Mutational analysis of an antibody Fv designed against proteic killer suppression protein

The target is proteic killer suppression protein from Actinomycetes, possibly a single domain of it: MDVGYKDNKLEKLCTNQREMQRKRPDIQKKLRLRINALRAAETLGDLVADDPGGAWHDLHGKRAGTWAGELSGNWRLLVEPTPNALSAVDATVVDIEDYH

The starting Fv, with VH and VL each numbered sequentially, is: VH: QVQLVQSGAEVKKPGASVKVSCKASGYNFTKYDIHWVRQAPGQGLEWMGYIYIKNGITNYHQNFKDRVTMTRDTSISTAYMELSRLRSDDTAVYYCARLMRTGSQPQSFDPWGQGTTVTVSS VL: DIVMSQSPSSLSASVGDRVTITCKSSQSVLYKYKNINFLAWYQQKPGKSPKLLIYWASNRASGVPDRFSGSGSGTDFTLTISSLQPEDFATYYCQQSYRGFTFGQGTKLEIK

Structures and outcomes alike are computed rather than measured, with each mutation's effect inferred from how a structure prediction model rates the interface.

The first step changes Q to F at position 107 of VH, in CDR-H3, where the glutamine rests against target P83. Predicted binding is essentially unchanged, and the starting design remains the template. The phenylalanine finds no stable partner, but gains elsewhere, including a hydrogen bond from VH N59 to target D58, may offset the loss.

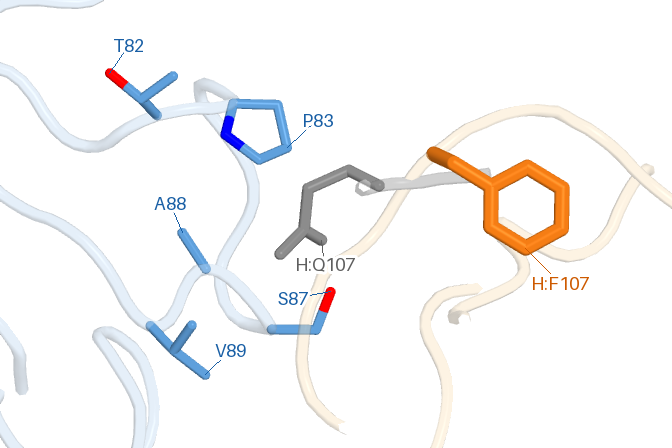
VH Q to F at position 107 near target P83 and S87, with the old side chain gray, the new one orange and target residues blue. Here and below, any dashes link polar atoms that lie close in one sampled model; some don't hold up in repeat predictions, and the text doesn't count them.

In CDR-L3, VL R99 grazes target A64, G65 and T66. Mutating R to L at position 99 is predicted to weaken binding greatly and is not kept. No reliable pose emerges, so the arginine's charge or hydrogen bonding may matter more than its faint contacts suggest.

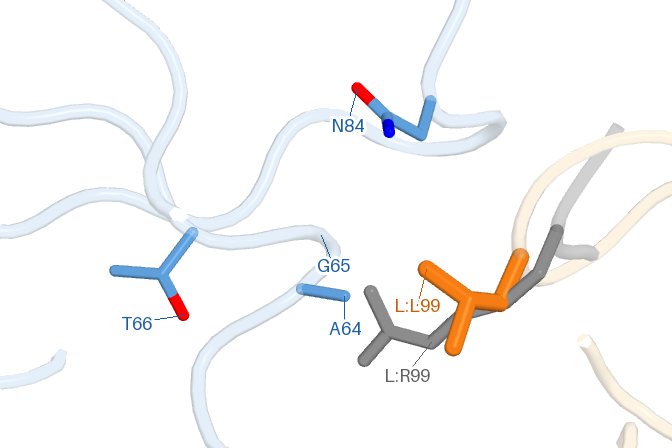
VL R to L at position 99, beside target A64, G65 and T66.

The next mutation is Y to F at position 31 of VL, in CDR-L1, where the tyrosine lies against target T82 and hydrogen-bonds to T92. It is expected to enhance affinity and enters the template. The phenylalanine packs against target E80 and T92, while VH L99 reaches target P83 and VL K34 loses its salt bridge to target D2. Without the hydroxyl, the ring may settle more comfortably on these strands.

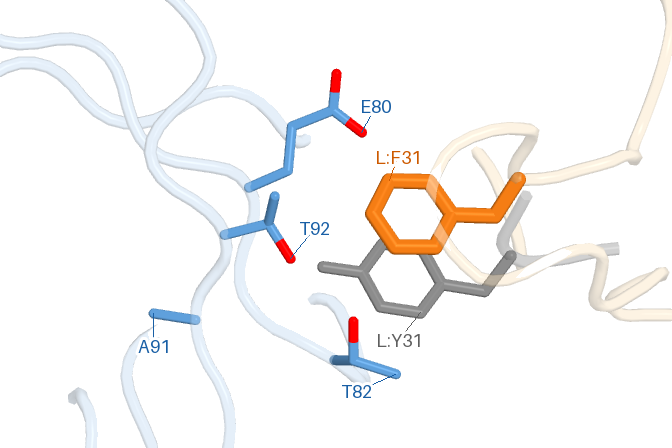
VL Y to F at position 31, with target E80, T82 and T92.

VL G100, in CDR-L3, only brushes target N84. Changing G to Y at position 100 is predicted to strengthen binding, and this too is carried forward. The tyrosine hydrogen-bonds to target D58 and lies against D58, A64, G65 and N84, while VL R99 shifts its hydrogen bond from the backbone of target A64 to that of K62. A large ring with a polar tip probably fills space that glycine leaves empty.

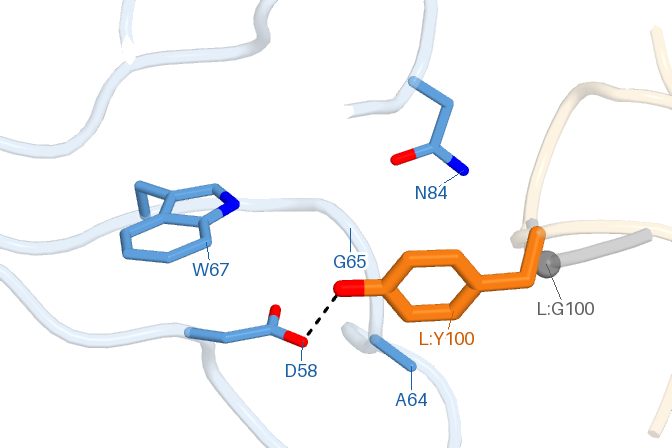
VL G to Y at position 100, among target D58, A64, G65 and N84.

On this template, F to Y at position 38 of VL adds a hydroxyl to a CDR-L1 ring that contacts target T82. The variant is far inferior by the score and is dropped. The T82 contact persists, but despite new CDR-H3 contacts, VH R101 loses its salt bridge to target E42 and VH Y50 its hydrogen bond to target L86. Accommodating the hydroxyl may shift the wider interface.

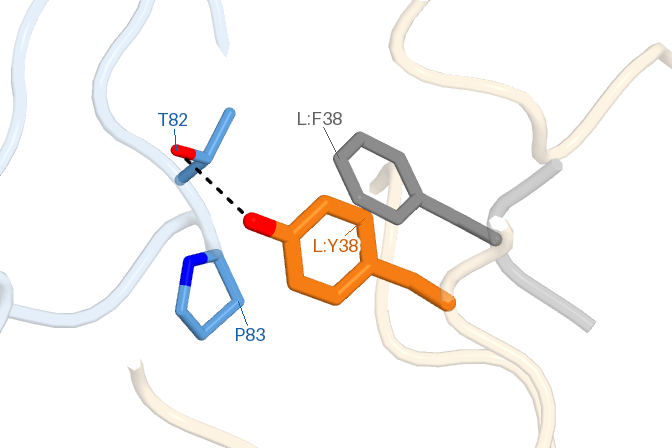
VL F to Y at position 38, near target T82 and P83.

VH Y52, in CDR-H2, hydrogen-bonds to target T43 and D46 and nestles against T43, G45, L86 and S87. Mutating Y to K at position 52 is expected to reduce affinity sharply, so the template stands. The complex cannot be modelled confidently, plausibly because a flexible cation cannot replace the ring's packing, even with target D46 nearby.

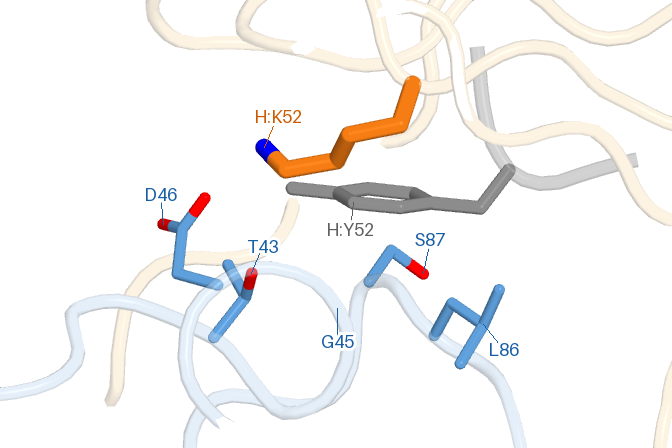
VH Y to K at position 52, with target T43, D46 and L86.

The following step changes K to N at position 34 of VL, a CDR-L1 residue in marginal contact with target D90 and T92. It is predicted to impair binding severely and is discarded. The asparagine holds no lasting contact, and VL F31 slides from target T92 to T82. The lysine may supply a longer-range attraction to target D90, though the contacts alone do not explain so large an effect.

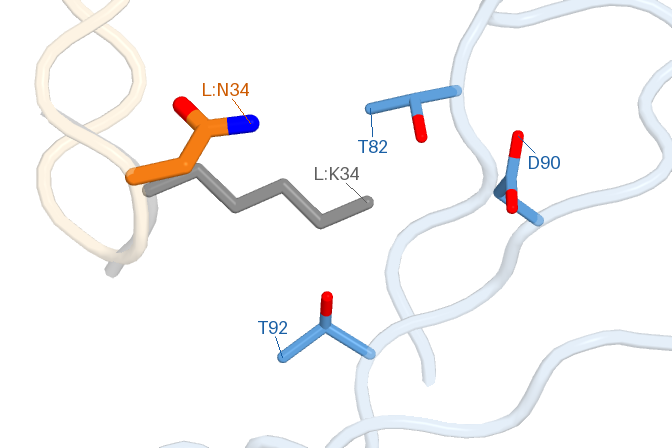
VL K to N at position 34, near target D90 and T92.

VL S97, in CDR-L3, lightly touches target N84. With S to I at position 97, the design is inferior by the score, and serine stays. The isoleucine merely skims target P83. VH S104 gains contacts with target D2 and D90, but VH K31, D33 and N55 lose polar links to target E42, S87 and G45, respectively, suggesting that the branched side chain tilts the Fv.

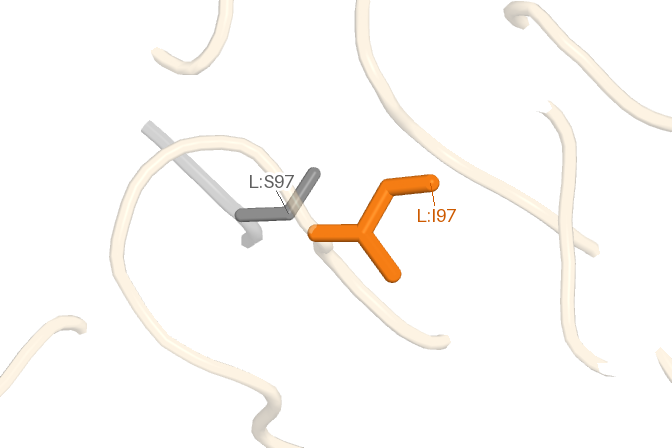
VL S to I at position 97, with no target residue close enough to draw.

Changing Y to F at position 52 of VH removes the hydroxyl that bonds to target T43 and D46 but retains the ring lying against L86 and S87. This is predicted to weaken binding greatly and is not adopted. No dependable pose is found, which suggests that the ring alone is insufficient here.

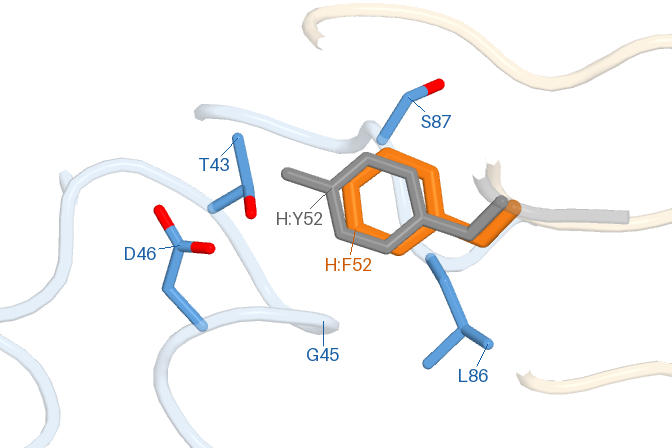
VH Y to F at position 52, laid onto the template's pose beside target T43, D46 and L86.

Also in CDR-H2, VH Y50 rests on target A85 and L86 and hydrogen-bonds to the L86 backbone. Mutating Y to F at position 50 is expected to reduce affinity, and the template keeps its tyrosine. The phenylalanine preserves the packing, so the missing hydrogen bond is the likely cost.

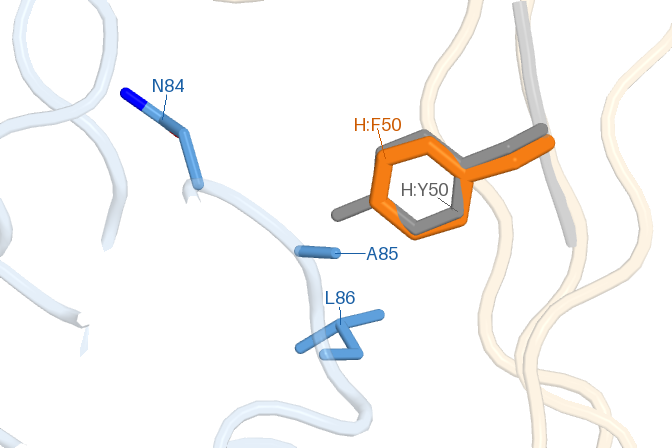
VH Y to F at position 50, with target N84, A85 and L86.

In CDR-H3, R to D at position 101 of VH reverses the charge of a residue that forms a salt bridge with target E42 and contacts P83 and S87. The variant is far inferior by the score and is set aside. Its placement is uncertain, but a short acid would probably repel target E42 and forfeit the arginine's packing.

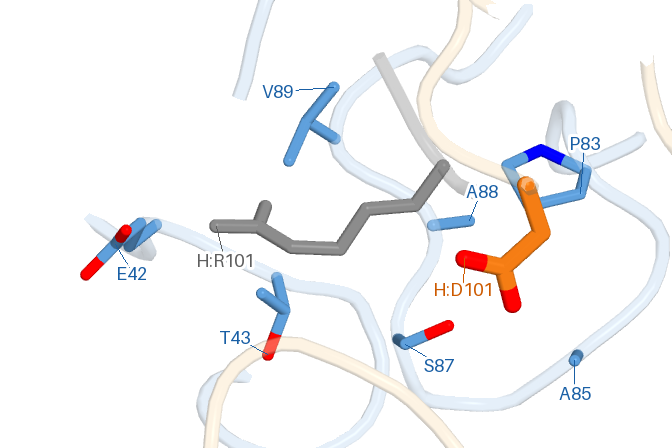
VH R to D at position 101, laid onto the template's pose near target E42, P83 and S87.

VH K54, in CDR-H2, lies against target D46 and forms a salt bridge with it. Changing K to R at position 54 is predicted to impair binding, so lysine remains. The arginine bridges to both target E42 and D46 but no longer packs against D46, suggesting that close fit matters more here than another charge pair.

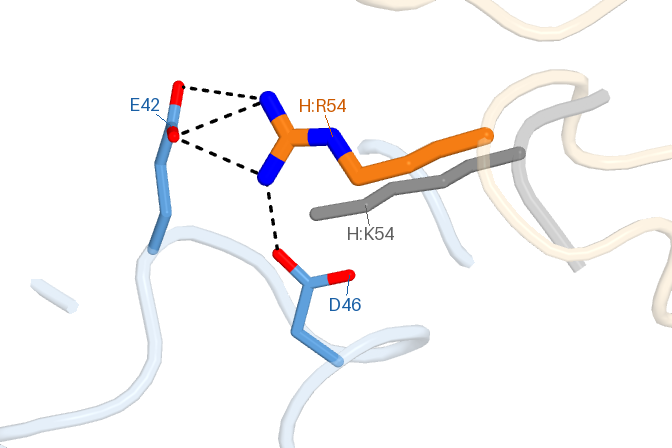
VH K to R at position 54, with target E42 and D46.

Next comes Y to T at position 32 of VH, a CDR-H1 residue that scarcely reaches target S87. The mutation is expected to reduce affinity substantially and is not retained. The threonine has no consistent target contact, and VH R101 loses its salt bridge to target E42 and its packing on P83 and S87, while gaining a bond to the S87 backbone. The tyrosine may serve to hold that arginine in place.

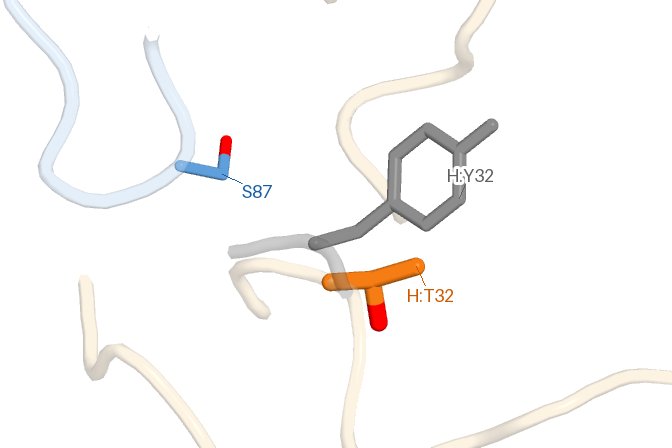
VH Y to T at position 32, near target S87.

Mutating Q to L at position 107 of VH replaces the glutamine on target P83 with a branched hydrocarbon. This is predicted to weaken binding markedly, leaving the template unchanged. The leucine does not engage the target steadily, and contacts of VH R101 with target P83, VL R99 with K62 and VL Y100 with G65 disappear. Phenylalanine also loses P83, without penalty on the starting template, so these indirect losses may be the cause.

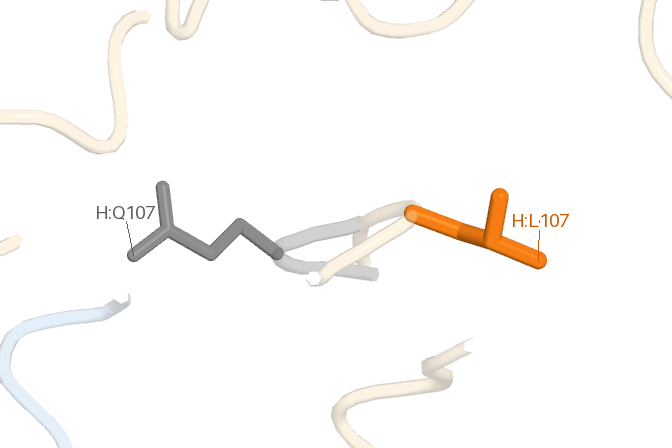
VH Q to L at position 107, with the old binder laid onto the new pose and no target residue close enough to draw.

With Y to M at position 52 of VH, a flexible nonpolar chain replaces the tyrosine that bonds to target T43 and D46 and contacts G45, L86 and S87. The mutation is predicted to impair binding severely and is rejected. As with lysine and phenylalanine, no trustworthy pose results, implying that the site needs ring and hydroxyl together.

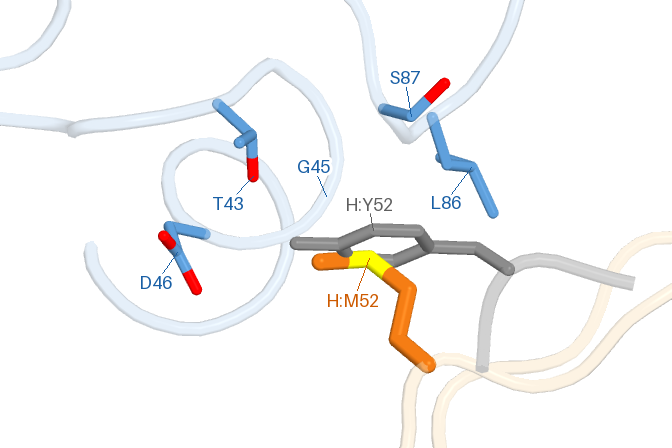
VH Y to M at position 52, with target T43, D46, L86 and S87.

The best design carries two VL mutations, Y to F at position 31 and G to Y at position 100. It is far superior to the start by the score, although its interface is predicted with only moderate confidence. Its sequence is: VH: QVQLVQSGAEVKKPGASVKVSCKASGYNFTKYDIHWVRQAPGQGLEWMGYIYIKNGITNYHQNFKDRVTMTRDTSISTAYMELSRLRSDDTAVYYCARLMRTGSQPQSFDPWGQGTTVTVSS VL: DIVMSQSPSSLSASVGDRVTITCKSSQSVLFKYKNINFLAWYQQKPGKSPKLLIYWASNRASGVPDRFSGSGSGTDFTLTISSLQPEDFATYYCQQSYRYFTFGQGTKLEIK

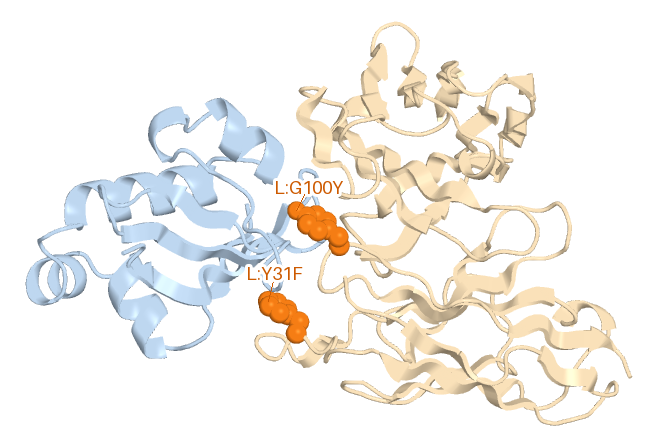
The final complex, with the target pale blue, the binder pale orange and the mutated side chains as orange spheres.

Against this target, the predictions favor tyrosines at VH 50 and 52, whose rings cover the target loop from A85 to S87 and whose hydroxyls bond to the L86 backbone and to T43 and D46. They also favor positive charges opposite the target's acids: arginine at VH 101 for E42, and lysine rather than arginine at VH 54 for D46. In VL, they prefer phenylalanines at 31 and 38 against target E80, T82 and T92, a tyrosine at 100 reaching target D58, and an arginine at 99, which in the final model pairs with target E80 and hydrogen-bonds to K62 and T66.

The predictions disfavor removing or reversing these charges, and treating tyrosine and phenylalanine as interchangeable, since the hydroxyl's value depends on its site. They also argue against assuming that lightly contacting residues are free to vary: VH Y32 and Q107 and VL K34 and S97 touch little of the target, yet each has a substitution that is expected to reduce affinity.